# A minibinder for a bacterial periplasmic or secreted lipoprotein

The target is a bacterial periplasmic or secreted lipoprotein, or possibly one domain of it.

Target sequence: MNSREIIRRLEKCDFALLRVNGSHHVFGGPHGQRVVVPHHGKGRDIPTGTLRNIFRQAGWAWPPETEEPR

Starting binder: MSKAEAIRRLIEAFLEFLKAANEYGSDEGPDYYEDMEEILREANDSGISDEYVIDRAKDLIDTLKIQIEILEEQNQ

The predicted pose of the binder on its target:
Amino acid sequence: MNSREIIRRLEKCDFALLRVNGSHHVFGGPHGQRVVVPHHGKGRDIPTGTLRNIFRQAGWAWPPETEEPR
Amino acid sequence: MSKAEAIRRLIEAFLEFLKAANEYGSDEGPDYYEDMEEILREANDSGISDEYVIDRAKDLIDTLKIQIEILEEQNQ
Repeated sequence: MNSREIIRRLEKCDFALLRVNGSHHVFGGPHGQRVVVPHHGKGRDIPTGTLRNIFRQAGWAWPPETEEPR
Repeated sequence: MSKAEAIRRLIEAFLEFLKAANEYGSDEGPDYYEDMEEILREANDSGISDEYVIDRAKDLIDTLKIQIEILEEQNQ
């Protein structure tokens, strides 16, 4: 799973890009969440540990069992 | 940069994050300890390239620095 797929899902869940710090994008969610996504523009996969942290910050269940968590 | 230096910098960044999290009384942020442990295990795995480990370490370092900034902003 790469950063573009994560960003697409964040936007689908009403997260908005707040700022970019170097290669990292900071998203803000509807409940005050902050999600930090490494986005290098190279399309490489996000390591599992980093992906798990992103899911946790977004409030998504880990590991994913069902595509529509709400 | 060497793998060993990247790991040292990662540990330093993690300790700075823990200091900030403790100062602000936060247990709401992500727990990055497990992510760091995975990178340390990868660093000791001869089947995993130094370049991969260095890149993972750099990404987590930058994430931790940003998380410290977020904690500071949310507690001002």

Every structure and binding effect described here is computed rather than measured.

## Helices 2 and 3 against the target

With the binder replacement Glu28Leu, the predicted interaction is reinforced. Glu28, in helix 2, has no stable partner, whereas leucine rests against target Asn53 and Gln57. Binder Asp27 gains a salt bridge to target Arg56, and binder Asp31 settles against target Gly49 and Arg52, although the binder's Pro30 and its own Arg56 lose contacts. Leucine may help seat this stretch on the target's helix. The mutant becomes the current lead.

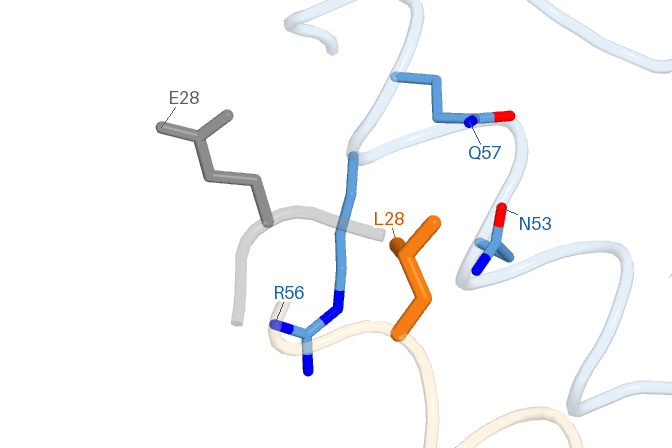
Glu28Leu beside target Asn53, Arg56 and Gln57, with the old binder laid onto the new pose, the old side chain gray, the new one orange and target residues blue. Each close-up shows one of several predicted models, with close polar atoms joined by dashes; the description keeps to bonds found in a majority of the models.

The predicted pairing of Ile66Lys with the target is highly unfavorable. Ile66, in helix 3, lies against target Asn21, His24 and Val36, while the lysine mutant cannot be placed reliably. A flexible, charged side chain probably suits this partly nonpolar patch poorly, and Ile66 stays.

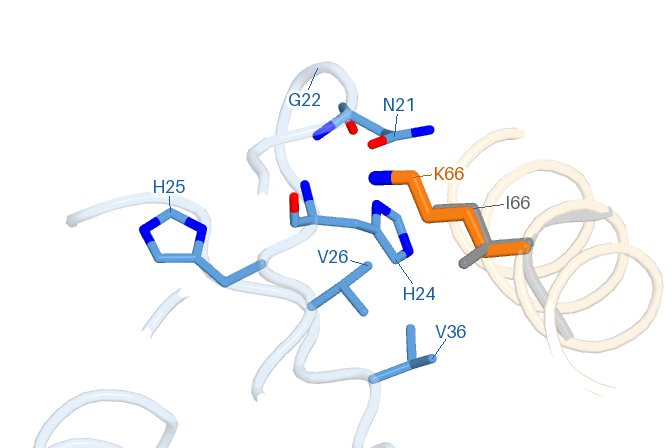
Ile66Lys laid onto the earlier pose, near target Asn21, His24, Val26 and Val36.

The Asp35Tyr mutant is predicted to bind less avidly than the current lead. Asp35, in helix 2, hydrogen-bonds to the backbone of target Gly49 and Thr50 and to the Thr50 side chain. Tyrosine keeps the side-chain bond and reaches target Asn53, but loses the backbone bonds, and binder Leu28 loses its packing. New contacts from binder Tyr32 and Arg56 apparently cannot make up for a small carboxylate at the start of a target helix, where backbone amides need acceptors.

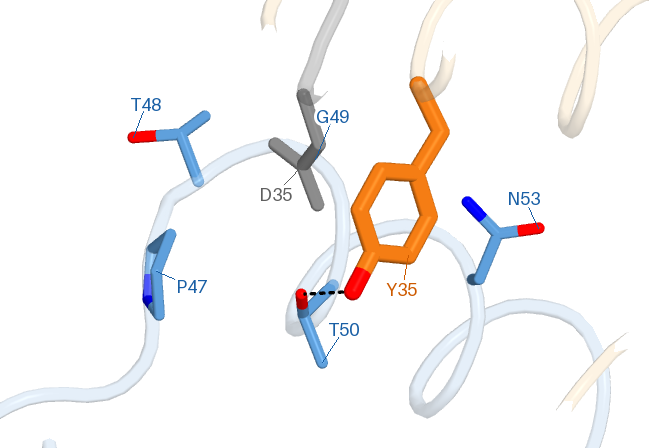
Asp35Tyr with target Pro47, Gly49, Thr50 and Asn53.

## The margins of the interface

Ser2Thr is expected to disfavor complex formation. Neither residue makes a lasting target contact from the binder's N-terminal loop. Contacts shift elsewhere, with binder Leu28 leaving target Gln57 and binder Tyr32 bonding to it, but the link to this replacement is unclear. Serine is retained.

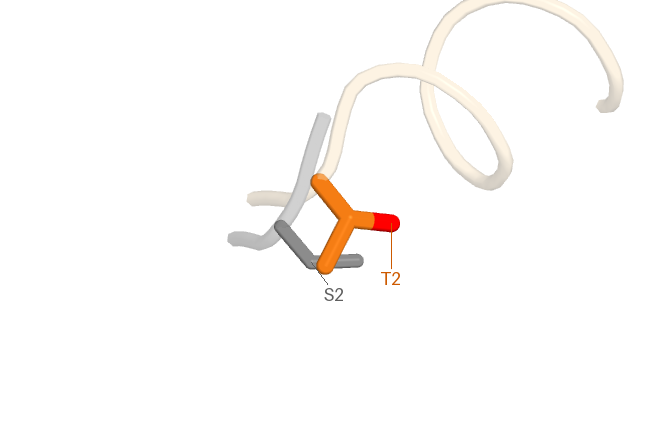
Ser2Thr, with no target residue close enough to draw.

For binder Arg56Leu, the computed verdict is strongly unfavorable. This helix 3 arginine only grazes target Pro47, yet the mutant has no dependable binding geometry. So light a contact does not explain the result, and the current lead stands.

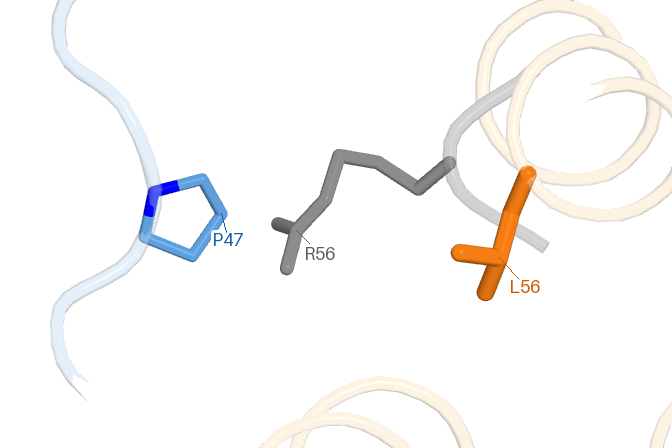
Binder Arg56Leu beside target Pro47.

With Ser46Pro, the modelled interaction is greatly reinforced. Neither serine nor proline engages the target from this binder loop, so the contacts offer no explanation. Proline restricts the backbone and might help hold the binding helices in register. This mutant becomes the current lead, carrying Glu28Leu/Ser46Pro.

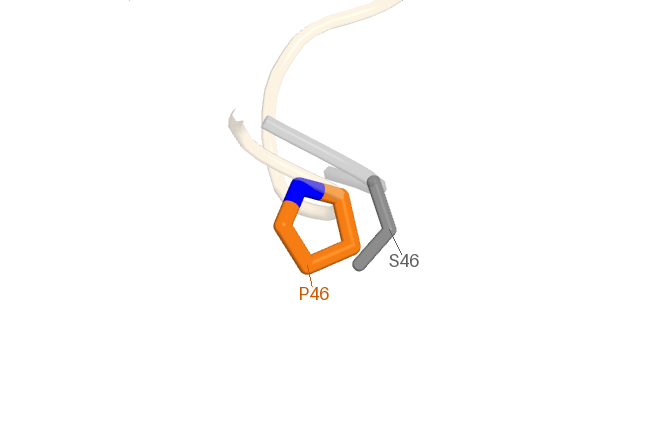
Ser46Pro, with no target residue within drawing range.

## Helix 3 and the target's strands

Ile70Lys and the target make a very unfavorable match in the prediction. Binder Ile70 leans on target Arg34, and with lysine no convincing complex emerges. The likely cost is exchanging nonpolar packing for a positive charge beside another positive charge. Isoleucine is kept.

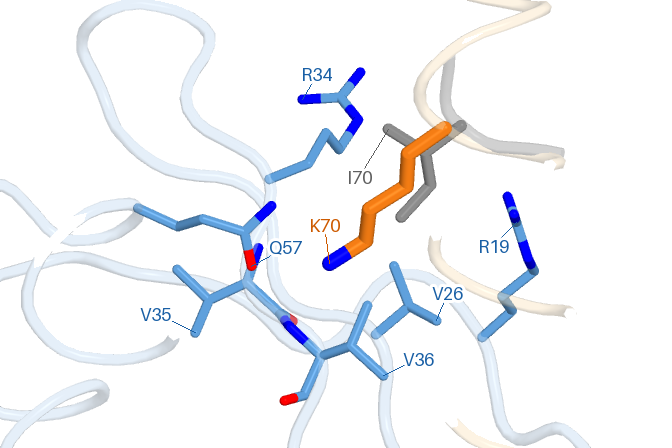
Ile70Lys laid onto the earlier pose, near target Arg19, Val26, Arg34 and Val36.

The Gln67Ile mutant is expected to bind far less avidly than the current lead. Binder Gln67 touches target Val36 and hydrogen-bonds to target Gln57, linking a strand to a helix. With isoleucine, the binder's placement becomes uncertain. A nonpolar side chain might suit the valine, but it cannot supply the hydrogen bond.

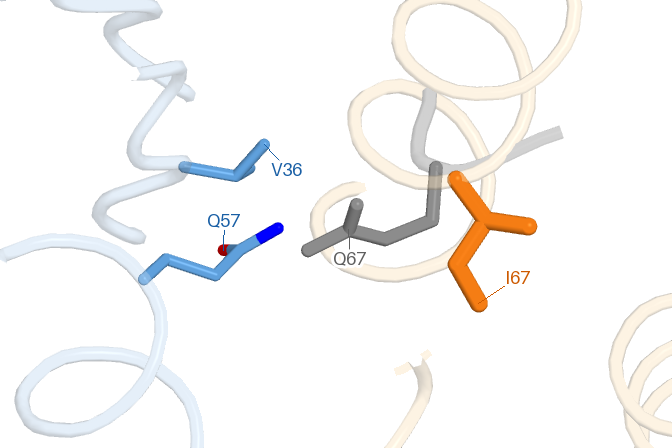
Gln67Ile laid onto the earlier pose, beside target Val36 and Gln57.

## Helix 2 and the supporting scaffold

Asp31Tyr is predicted to strongly disfavor complex formation. Binder Asp31 forms salt bridges with target Arg52 and Arg56. Tyrosine lies along those arginines and target Asn53 and hydrogen-bonds to target Arg56, but it has no charge to pair with them. Binder Leu28 also loses its hold on target Asn53, suggesting that added bulk compounds the loss of charge. Aspartate stays.

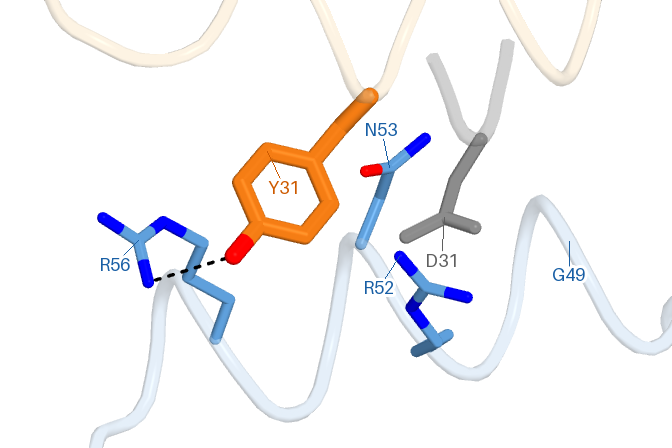
Asp31Tyr with target Gly49, Arg52, Asn53 and Arg56.

For the reversion Leu28Glu, the predicted binding verdict is strongly unfavorable. In the current lead, Leu28 contacts target Asn53 and Gln57 and makes a backbone hydrogen bond to Asn53. Glutamate merely brushes target Arg56. Binder Pro30 takes over the packing, while binder Asp27 loses its salt bridge. This supports a role for leucine in seating its neighbors, even with Pro46 present.

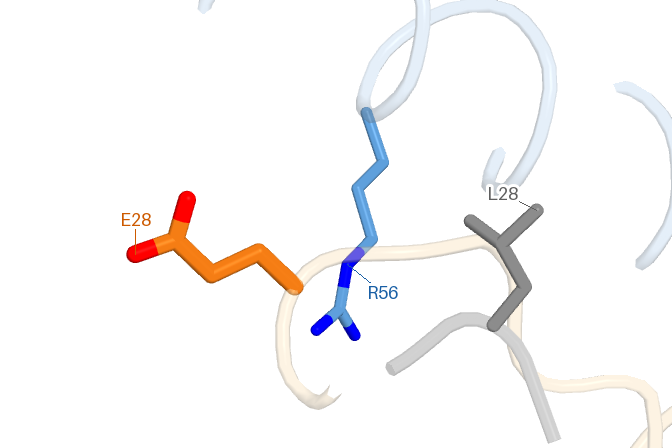
Leu28Glu beside target Arg56, with the old binder laid onto the new pose.

With Ala20Val, the computed interaction is undermined. Neither side chain at this helix 1 position has a steady partner on the target. The contacts leave the loss unexplained, although β-branched valine generally suits helices less well than alanine. The replacement is dropped.

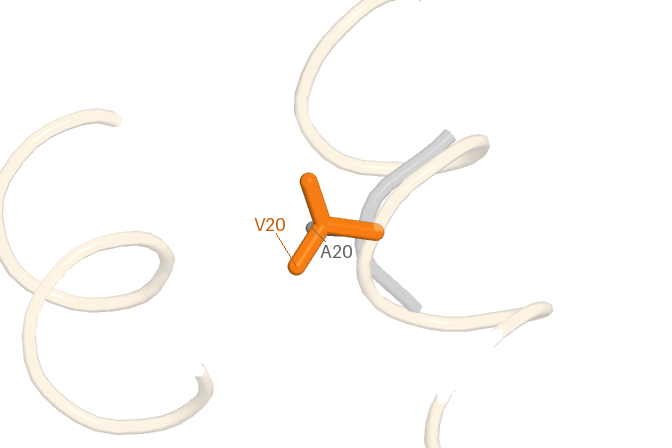
Ala20Val, with no target residue near enough to show.

Glu34Trp has essentially no predicted effect on recognition of the target. Binder Glu34, in helix 2, forms a salt bridge with target Arg52, whereas tryptophan only skims target Gly49. The bridge seems dispensable, perhaps because binder Asp31 also pairs with that arginine. The current lead keeps its glutamate.

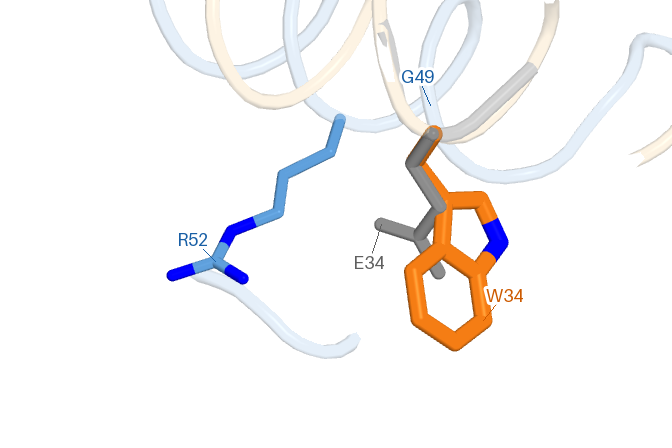
Glu34Trp with target Gly49 and Arg52.

The Leu28Tyr mutant is modelled as binding far less avidly than the current lead. Tyrosine still covers target Asn53 and Gln57 and adds target Arg56, but the backbone hydrogen bond disappears. Binder Asp31, Tyr32 and Gln67 also lose packing against target Arg52, Thr50 and Val36, respectively. The larger ring may shift the surfaces out of register, so leucine appears to offer a suitable size as well as nonpolar character.

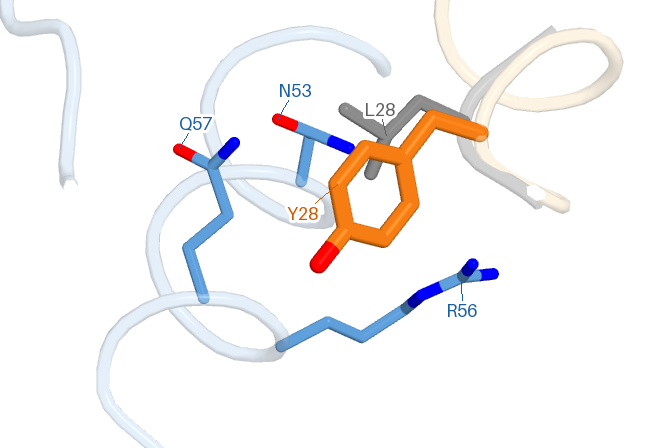
Leu28Tyr with target Asn53, Arg56 and Gln57.

## The middle of helix 3 and the loop before helix 2

Asp62Pro is expected to hinder complex formation severely. Binder Asp62 hardly reaches target His24. Proline sits more closely against it, but binder Asp55 loses its salt bridge to target Arg44. Proline lacks the amide hydrogen needed for helical bonding and probably distorts helix 3. The replacement is not carried forward.

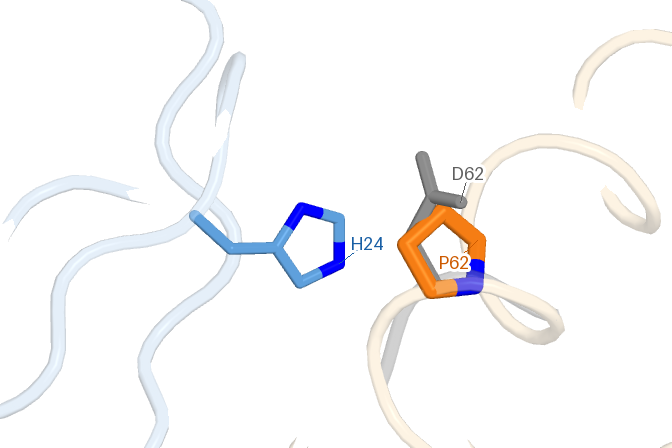
Asp62Pro beside target His24.

Turning to Gln67Phe, the computed verdict is highly unfavorable. Where binder Gln67 spans target Val36 and Gln57, phenylalanine yields no well-defined complex. Both an aliphatic and an aromatic replacement thus fare badly, which suggests that the polar amide matters. Glutamine remains.

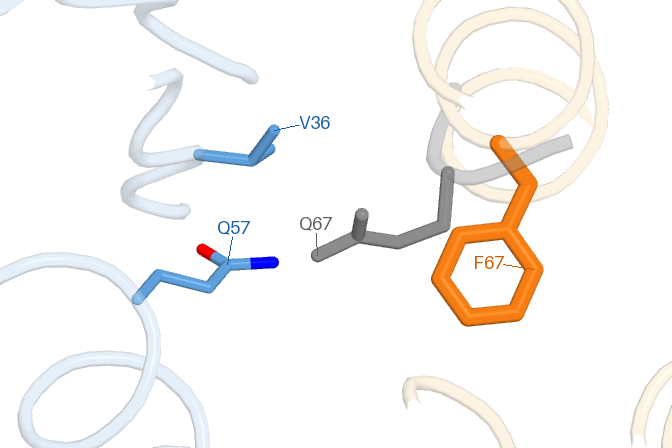
Gln67Phe with target Val36 and Gln57.

With Asp27Val, the predicted interaction is badly undermined. Asp27 reaches from a binder loop to form a salt bridge with target Arg56, while valine finds no lasting partner. Neighboring Leu28 also loses its contacts with target Asn53 and Gln57, so the charge pair and the leucine packing appear to support each other. The current lead is unchanged.

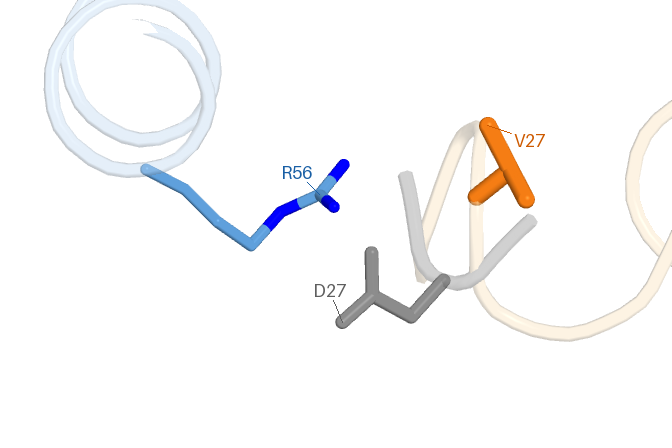
Asp27Val beside target Arg56.

## The interface as a whole

The best design is Glu28Leu/Ser46Pro. Its interface is modelled with confidence, and it is predicted to bind far better than the starting binder.

Final binder: MSKAEAIRRLIEAFLEFLKAANEYGSDLGPDYYEDMEEILREANDPGISDEYVIDRAKDLIDTLKIQIEILEEQNQ

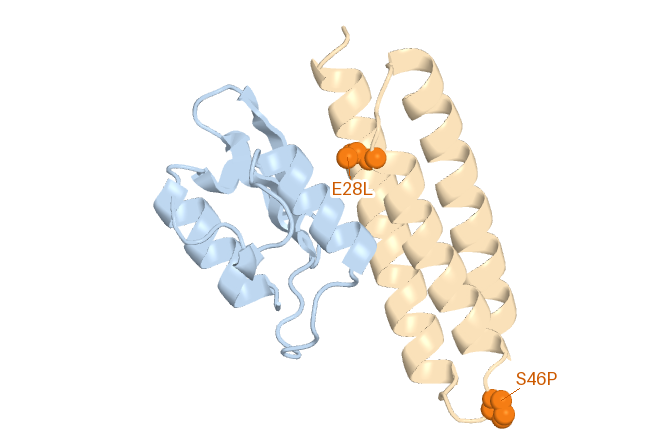
The whole final complex, with the target pale blue, the binder pale orange and the side chains from Glu28Leu/Ser46Pro as orange spheres.

Along the target's helix, the predictions favor small acidic side chains around a medium-sized nonpolar one. Binder Asp27 pairs with target Arg56, binder Asp31 with target Arg52 and Arg56, and binder Asp35 with the backbone of target Gly49 and Thr50. At binder position 28, leucine suits target Asn53 and Gln57 better than glutamate or tyrosine does. Position 34 is more permissive and tolerates tryptophan.

Against the target's strands, they favor nonpolar Ile66 and Ile70 on the binder, with polar Gln67 bridging to target Gln57. Binder Asp55, Glu69 and Glu73 add salt bridges, and binder Asp59 and Thr63 add hydrogen bonds to target histidines, although no mutant tests these residues directly. Outside the main contacts, the binder fares better with Pro46 in its loop and with Ser2, Ala20 and Arg56 retained.

The predictions disfavor lysine at binder positions 66 and 70, nonpolar replacements at 27 and 67, tyrosine at 28, 31 and 35, and proline at 62, within helix 3.